# Side-chain substitutions in a minibinder against a Pseudomonadota membrane associated protein

The target, a membrane associated protein from Pseudomonadota: MTTPVYDIHADVIDQLAGLSVGSALHSLRHQRDKVAVASQGSYDTLFDPALEGIGLDERLLVALYACRLAGADDLVAHYRARALVISVEAAQLAAAETGEPEQLPEGRLRAMLVFTRALTQRPVEGDKAAIEKLPAAGISTPAVVALSQLIAFVSYQLRVVAGLKAMRAAAAQ

The starting design, a minibinder of 66 residues: MESIFEKLAKLLKKLLKETVPEYVEDLFDLFNKLDEEYPGSEEVKEFKKKVEELKPFFKNLKKFLN

Predicted complex (target, then binder):
Amino acid sequence: MTTPVYDIHADVIDQLAGLSVGSALHSLRHQRDKVAVASQGSYDTLFDPALEGIGLDERLLVALYACRLAGADDLVAHYRARALVISVEAAQLAAAETGEPEQLPEGRLRAMLVFTRALTQRPVEGDKAAIEKLPAAGISTPAVVALSQLIAFVSYQLRVVAGLKAMRAAAAQ
Amino acid sequence: MESIFEKLAKLLKKLLKETVPEYVEDLFDLFNKLDEEYPGSEEVKEFKKKVEELKPFFKNLKKFLN
Repeated sequence: MTTPVYDIHADVIDQLAGLSVGSALHSLRHQRDKVAVASQGSYDTLFDPALEGIGLDERLLVALYACRLAGADDLVAHYRARALVISVEAAQLAAAETGEPEQLPEGRLRAMLVFTRALTQRPVEGDKAAIEKLPAAGISTPAVVALSQLIAFVSYQLRVVAGLKAMRAAAAQ
Repeated sequence: MESIFEKLAKLLKKLLKETVPEYVEDLFDLFNKLDEEYPGSEEVKEFKKKVEELKPFFKNLKKFLN
């Protein structure tokens, strides 16, 4: 089996940060090229439509919500656009975008978004009890681990984009 | 036998455990380059705050996954 080939022109972080191949900032980011390759590999794996267990719709909504909670508007737009391509239900999209998972009926997605909030921010009243009931909501231990990895990746992703954009802004002065 | 989902969660857990230190190193490396190139920049100060918000998060996440 062949190893997947990294396509430098399809690097999502470069695209979101507005880095052009050949620019000084692109070269600076790619000084840690193994990290860039691994980061794109993680993105490709986490959002592969063939991945079973947690649906692509659920993974995109969790990513969108994590970015919303962090105030990363460009990444919210990125994940919203992907969610729209696969026709994610409007009520689910609205709940993730407004930051109000309690608008959803009890179930898998609501539990995933509550977990996302608890992991990335201070828990709100009720989060602890809802997290303790994750298995009853259909969120197995492996799914919690997968969600944790997804949220950690997105938290890294949005911050490296923010840092690169800050460097672009500083250089333009 | 493990389900396909459980095998995938194991693989993602391993990647995060091996990759989380690299995420932290990459963010600090980027901050250090920004701070050196643009000392006193308000944009760099804001980025530093975002990076520092992640240290306790990744530390706790790493403990959770071990």

The site was mostly helical. A target helix bearing Ala152, Phe153, Tyr156, Val160, Gly163 and Met167 offered a long, largely nonpolar surface, with positive charges at the target's Arg32 and Arg159. The binder laid two helices against it, pairing its Glu25 and Asp26 with the first arginine and its Glu53 with the second.

All structures and outcomes described here were computed, and no affinity was measured. Each variant was made from the best design so far and compared with it.

## Lys50 to Glu

Lys50, in the binder's second helix, made a backbone hydrogen bond to the target's Arg159 and rested against its Ala162. Changing it to Glu was predicted to be harmful, and the starting design was retained.

The variant could not be placed reliably on the target. An acid might seem attractive near an arginine, but the binder's Glu53 already supplied one, and a second may have crowded negative charge onto the same face of the helix.

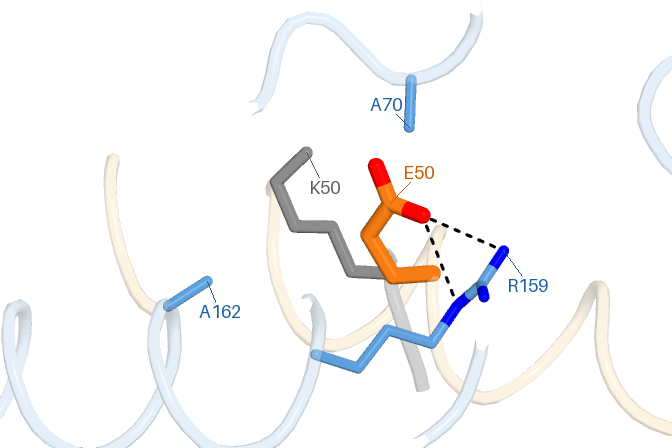
Lys50 to Glu, with the old side chain in gray, the new one in orange and target residues Ala70, Arg159 and Ala162 in blue. Only one of the repeated predictions is pictured each time, with dashes for its possible hydrogen bonds; only those that persist from model to model count as bonds in the text.

## Leu65 to Pro

Leu65 lay in the binder's C-terminal loop and had no consistent contact with the target. Proline in its place was expected to enhance affinity, and the substitution was carried forward.

Pro65 lay against the target's Thr141. At the binder's other end, Ile4 gained contacts with target Glu52 and Gly53, and Phe5 with target Arg108. Packing was lost between binder Asp26 and target Tyr156, and between binder Leu34 and target Gly163. Proline restricts the backbone, so it may have steadied the tail and helped the whole binder settle.

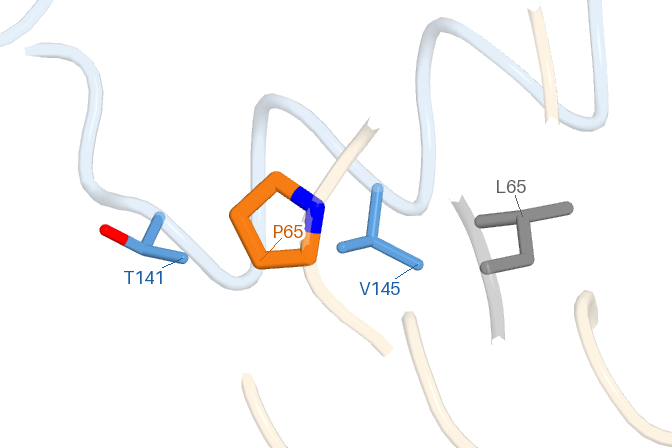
Leu65 to Pro near target Thr141 and Val145, with the old binder laid onto the new pose.

## Phe5 to Ile

Phe5, early in the binder's first helix, touched the target's Gly53, Ile54, Arg108 and Ala143. Replacing it with Ile was expected to reduce affinity.

No dependable binding arrangement emerged. Isoleucine is also hydrophobic, but its short, branched side chain probably could not cover the surface reached by a flat ring.

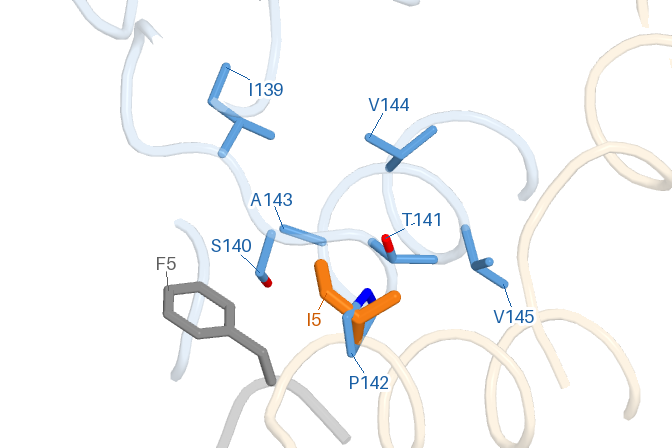
Phe5 to Ile, overlaid on the earlier pose beside target residues Ile139 through Val145.

## Leu61 to Lys

In the binder's C-terminal loop, Leu61 rested on the target's Leu119, Ser148 and Ala152. Lysine here was predicted to be very harmful.

The model left the binder's position uncertain. A plausible cause was the arrival of a charge at a mostly nonpolar patch, where it would have to shed water without gaining an acidic partner.

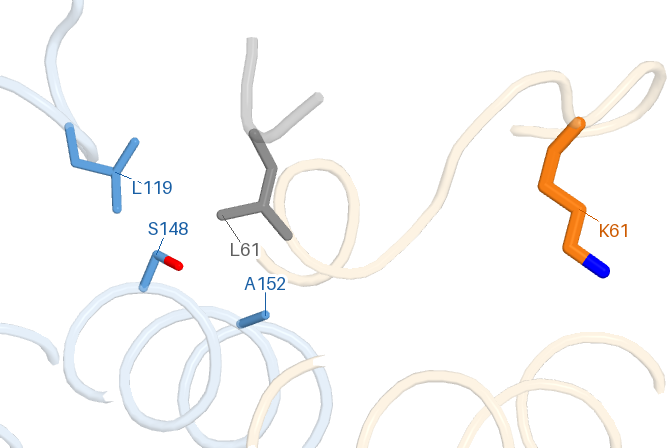
Leu61 to Lys, overlaid on the earlier pose with target Leu119, Ser148 and Ala152.

## Phe5 to Tyr

This substitution added a hydroxyl to the binder ring that met the target's Gly53, Ile54, Arg108 and Ala143. It was predicted to be harmful.

There was no trustworthy pose to inspect. Keeping an aromatic ring was apparently insufficient, perhaps because the hydroxyl lacked either room or a hydrogen-bonding partner.

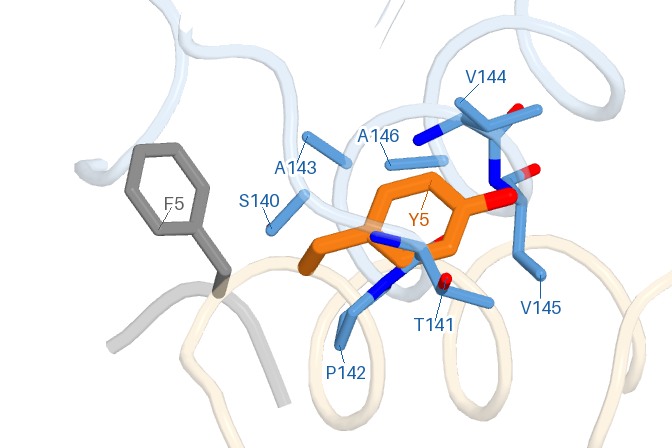
Phe5 to Tyr, superimposed on the earlier pose beside target residues Ser140 through Ala146.

## Lys33 to Val and Phe64 to Ile

Lys33, in the binder's first helix, touched target Leu28 and hydrogen-bonded to target Gln31, while Phe64 in its tail lay against the target's Phe115, Leu119 and Ile131. Changing them to Val and Ile, respectively, was expected to reduce affinity sharply.

The complex became uncertain. Valine cannot form a side-chain hydrogen bond, and isoleucine offers less surface than phenylalanine. Either loss could have mattered, and the pairing left their effects unseparated.

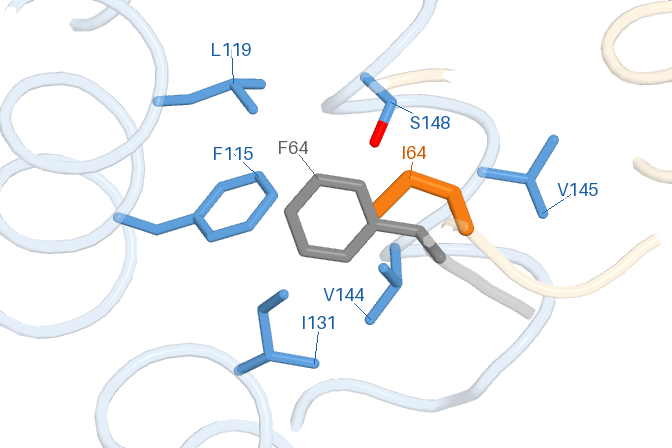
Phe64 to Ile, with target residues including Phe115, Leu119 and Ile131.

## Leu15 to Gln and Phe47 to His

Leu15, in the binder's first helix, contacted the target's Ser42 and Thr45, and Phe47, in its second, covered target Gly163. Introducing Gln and His at these positions was predicted to be harmful.

Gln15 kept only the contact with target Ser42, and His47 merely grazed target Ala162. The binder gained contacts through Leu11, Lys13 and Thr19 but lost some through Ile4, Phe5 and Leu8. Both substitutions traded hydrophobic surface for polar groups, which probably loosened the packing, though neither could be blamed alone.

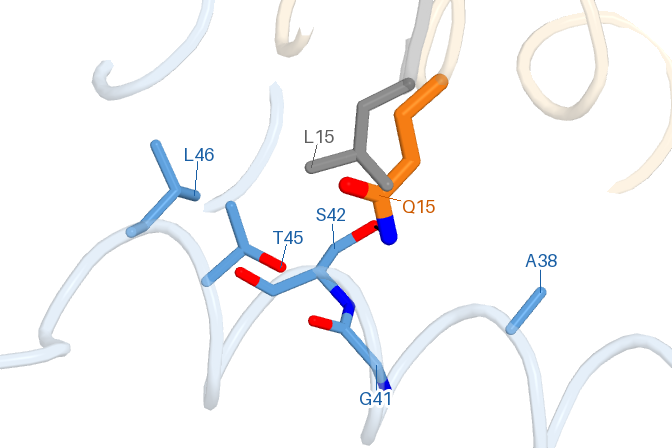
Leu15 to Gln, with target residues including Ser42, Thr45 and Leu46.

## Phe64 to Tyr

The binder's Phe64 sat on a hydrophobic cluster formed by target Phe115, Leu119 and Ile131. Tyrosine in its place was expected to reduce affinity.

The variant's contacts could not be established. None of those target side chains can hydrogen-bond to a hydroxyl, so the plain ring was probably the better match.

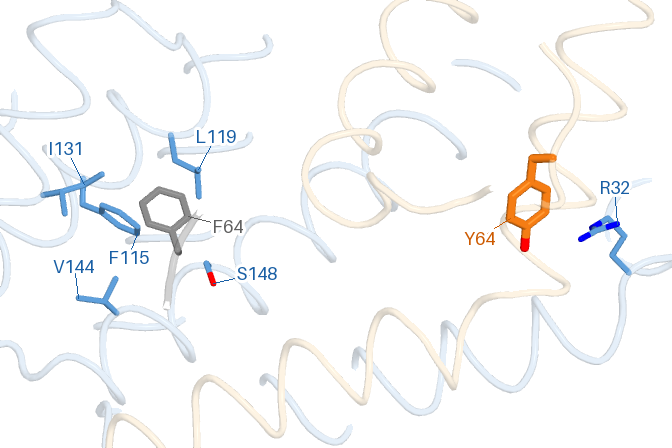
Phe64 to Tyr, overlaid on the earlier pose with target residues including Phe115, Leu119 and Ile131.

## Tyr23 to Trp

Tyr23, in the binder's first helix, nestled among the target's Val35, Ser39, Phe153 and Tyr156 and hydrogen-bonded to its Ser42. The change to Trp was predicted to be highly harmful.

No convincing pose remained. Tryptophan is bulkier and lacks the hydroxyl, so it probably disturbed both the close fit and the hydrogen bond.

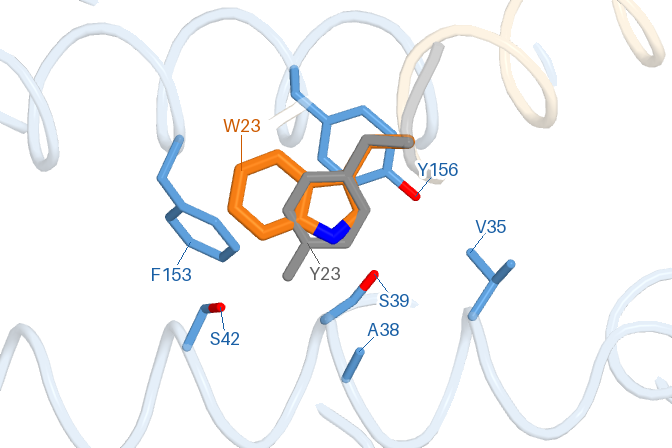
Tyr23 to Trp among target Val35, Ala38, Ser39, Ser42, Phe153 and Tyr156.

## Phe58 to Met and Leu61 to Phe

Phe58, late in the binder's second helix, touched target Ala152, and the binder's Leu61 contacted the same alanine along with target Leu119 and Ser148. Together, Met58 and Phe61 were expected to reduce affinity greatly.

The binder could not be positioned with confidence. Both new residues were hydrophobic, which suggested a problem of shape, but this variant did not reveal which was responsible.

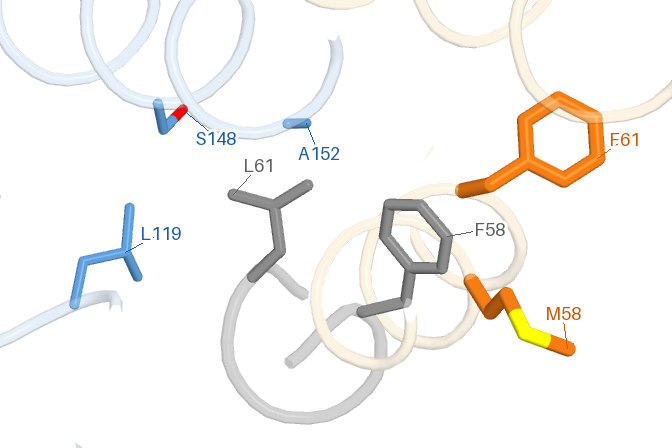
Phe58 to Met and Leu61 to Phe, overlaid on the earlier pose with target Leu119, Ser148 and Ala152.

## Phe58 to Tyr

Here the binder's Phe58, lying against target Ala152, was changed to Tyr on its own. This was predicted to be very harmful.

The resulting arrangement was too uncertain to interpret, and the modest original contact did not explain so large an effect. The hydroxyl may have been hard to accommodate at the interface or between the binder's own helices.

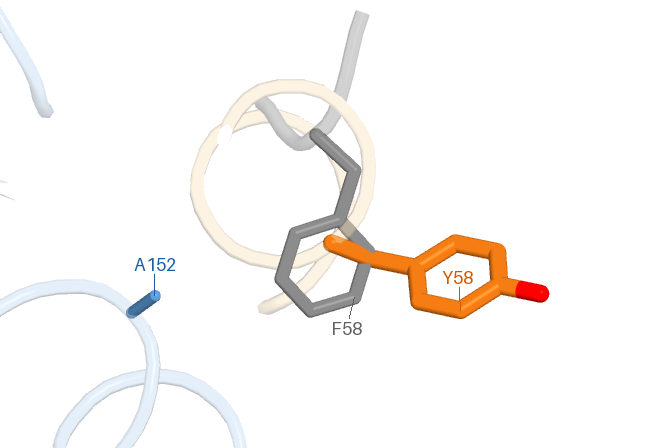
Phe58 to Tyr, superimposed on the earlier pose beside target Ala152.

## Phe5 to Met

Methionine put a flexible chain where the binder's Phe5 ring had met target Gly53, Ile54, Arg108 and Ala143. The substitution was expected to reduce affinity.

The binder shifted, and Met5 landed on the target's Ile131 and Glu132. Binder residues Leu11, Leu30 and Leu34 gained contacts, but Ile4 left target Glu52 and Gly53, and Glu6 left target Pro142. The rigid ring probably helped hold this end of the helix in place.

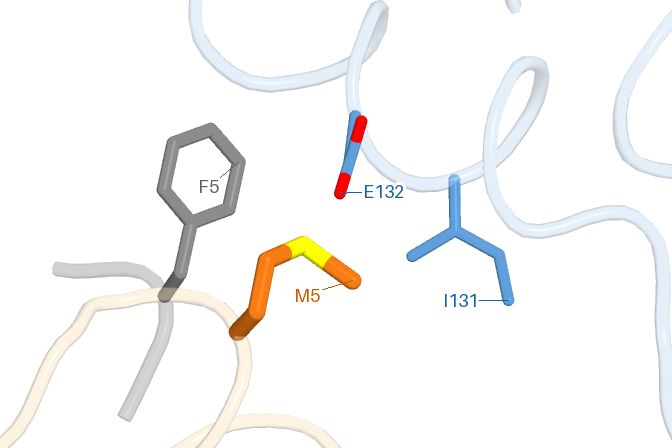
Phe5 to Met near target Ile131 and Glu132, with the old binder laid onto the new pose.

## Phe5 to Leu and Asn66 to His

This variant placed Leu at the binder's Phe5, which touched target Gly53, Ile54, Arg108 and Ala143, and His at its terminal Asn66, which had no lasting target contact. The pair was predicted to be strongly harmful.

No reliable complex was obtained. Loss of the ring would fit the other results at position 5, although a contribution from His66 could not be excluded.

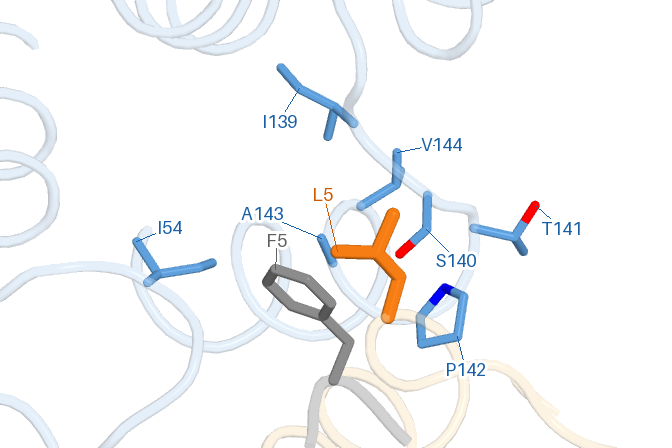
Phe5 to Leu, overlaid on the earlier pose with target residues including Ile54, Pro142 and Ala143.

## Leu16 to His and Lys50 to Glu

Leu16, in the binder's first helix, leaned on target Gln149, while binder Lys50 contacted target Arg159 and Ala162. With His16 and Glu50, a large reduction in affinity was expected.

The binding geometry was again unresolved. Glu50 alone had carried a smaller predicted penalty, so a polar ring at position 16 may have added to the damage. The comparison was imperfect, since that earlier variant lacked Pro65.

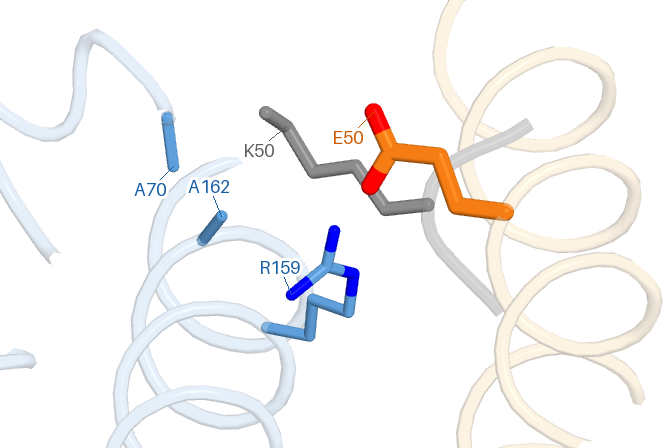
Lys50 to Glu beside target Ala70, Arg159 and Ala162.

## Leu11 to Phe and Leu61 to Gln

Leu11, in the binder's first helix, only brushed target Thr45 and Leu51, whereas binder Leu61 sat against target Leu119, Ser148 and Ala152. Substituting Phe and Gln, respectively, was predicted to be harmful.

The model offered no firm placement. A polar amide may have suited the patch beside position 61 poorly, as was suspected for lysine, but added bulk at position 11 was another possible cause.

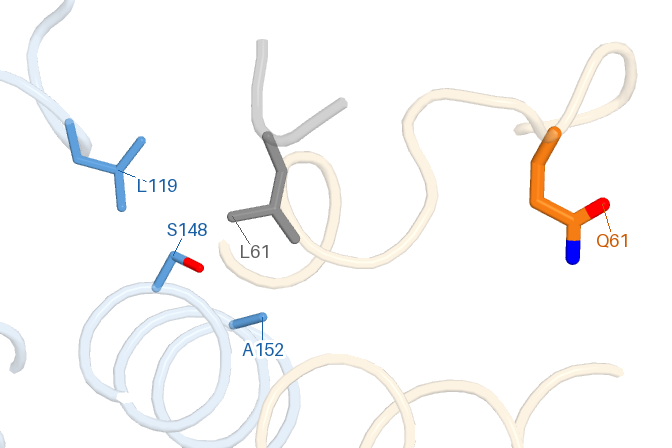
Leu61 to Gln, superimposed on the earlier pose with target Leu119, Ser148 and Ala152.

## Glu22 to Leu

Glu22, in the binder's first helix, made only glancing contact with the target's Arg32 and Val35. Leucine here was expected to enhance affinity greatly, and it joined Pro65 in the best design so far.

Leu22 lightly touched target Arg32, Lys34, Val35 and Ala38. Binder Tyr23 stopped packing against target Val35, as did binder Asp26 against target Arg32. These small changes did not fully explain the gain. Leucine may have suited the valine, the alanine and the carbon stems of the basic residues better than a glutamate that formed no salt bridge with them.

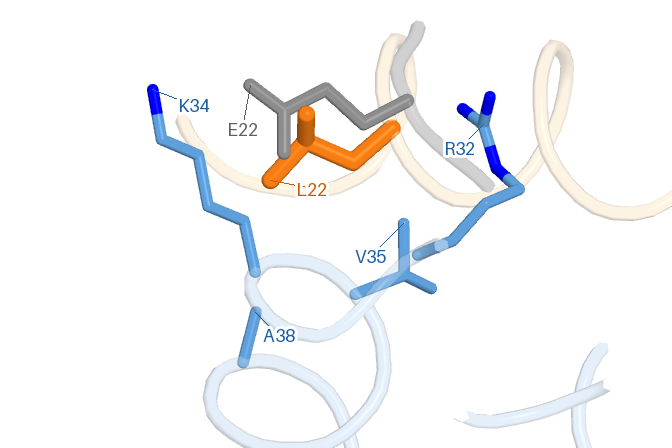
Glu22 to Leu beside target Arg32, Lys34, Val35 and Ala38.

## Thr19 to Arg

One helical turn before position 22, the binder's Thr19 just reached target Ala38 and Ser42. Replacing it with Arg was predicted to be harmful.

Arg19 packed against target Ala38 and hydrogen-bonded to its backbone and to target Ser42, and binder Leu22 settled onto target Val35. However, binder Tyr23 lost its own hydrogen bond to that backbone, and binder Glu43 lost contact with target Ala169. The arginine probably competed with the tyrosine, so its new bonds came at the cost of an existing one.

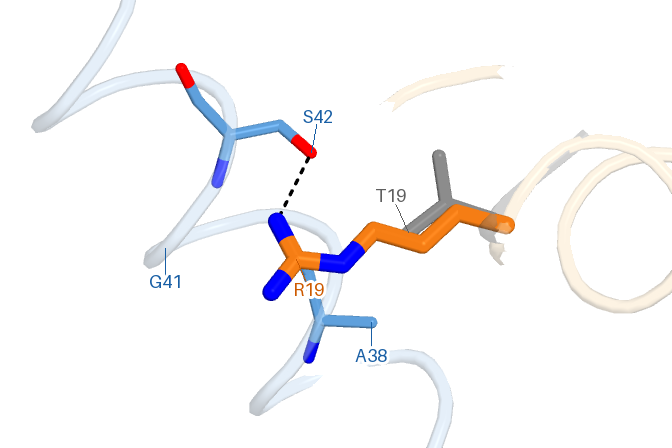
Thr19 to Arg beside target Ala38, Gly41 and Ser42.

## Leu11 to Lys and Leu61 to Phe

At this stage the binder's Leu11 grazed target Leu51, and its Leu61 rested on target Ser148 and Ala152. The combination of Lys11 and Phe61 was predicted to be helpful, and both were carried forward.

Lys11 packed against target Leu51, perhaps using its carbon chain while leaving its charge in water. Phe61 had no persistent target contact, and binder Phe64 lost touch with target Ser148. The contacts did not clearly account for the gain, and neither substitution could be credited alone. Phe61 had earlier appeared in an unfavorable pair with Met58, so that result had been a poor guide to its use in another combination.

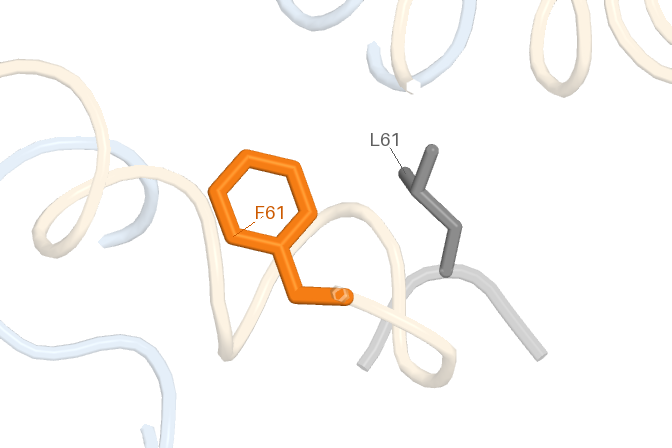
Leu61 to Phe, with the old binder laid onto the new pose and no target residue close enough to draw.

## Lys33 to His

The binder's Lys33 still touched target Leu28 and hydrogen-bonded to target Gln31. Histidine was predicted to be harmless but offered no clear advantage, so lysine stayed.

His33 kept the packing without the hydrogen bond. Elsewhere, binder Tyr23, Leu34 and Lys50 gained contacts, while Leu34 and Glu43 lost others and the salt bridge from binder Glu25 to target Arg32 disappeared. These changes may have balanced out, and the bond to target Gln31 appeared dispensable.

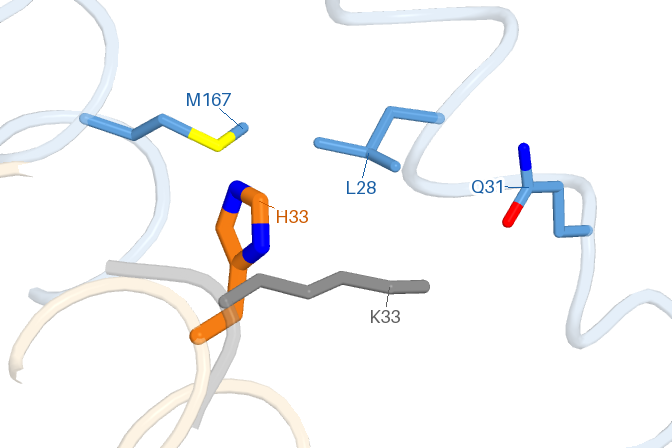
Lys33 to His beside target Leu28, Gln31 and Met167.

## The resulting design

The best design overall carried Leu11 to Lys, Glu22 to Leu, Leu61 to Phe and Leu65 to Pro. Together they were expected to enhance affinity greatly over the start, and the interface was modelled with confidence.

Its sequence: MESIFEKLAKKLKKLLKETVPLYVEDLFDLFNKLDEEYPGSEEVKEFKKKVEELKPFFKNFKKFPN

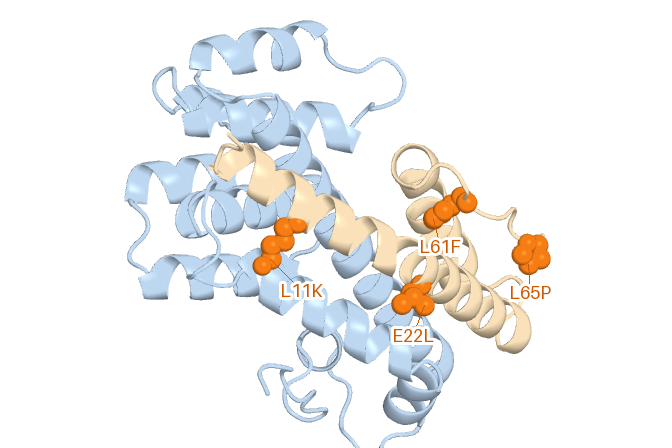
The final complex, with the target in pale blue, the binder in pale orange and side chains that differ from the start as orange spheres.

## What this target wants from a binder

The predictions favored a long hydrophobic face with closely fitted rings. On the binder, that meant Phe5 against target Ile54 and Ala143, Phe58 against target Ala152, and Tyr23 packed beside target Phe153 and Tyr156 while hydrogen-bonding to target Ala38 and Ser42. Binder leucines 8, 12, 15, 16, 27, 30, 34 and 54, with Tyr38, Phe47 and Phe57, filled out this face. Binder Glu25, Asp26 and Glu53 paired with the target's Arg32 and Arg159, although none of these supporting positions was tested alone.

At the binder's margins, the predictions favored leucine over glutamate at position 22, proline at 65, and Lys11 together with Phe61. Each gain involved a position that had little or no target contact beforehand.

They disfavored reshaping the rings at binder positions 5, 23, 58 and 64, where even a hydroxyl added to phenylalanine was costly. They also argued against Lys61, Glu50, an Arg19 that may compete with Tyr23 and, less certainly, polar replacements at positions 15, 16 and 47.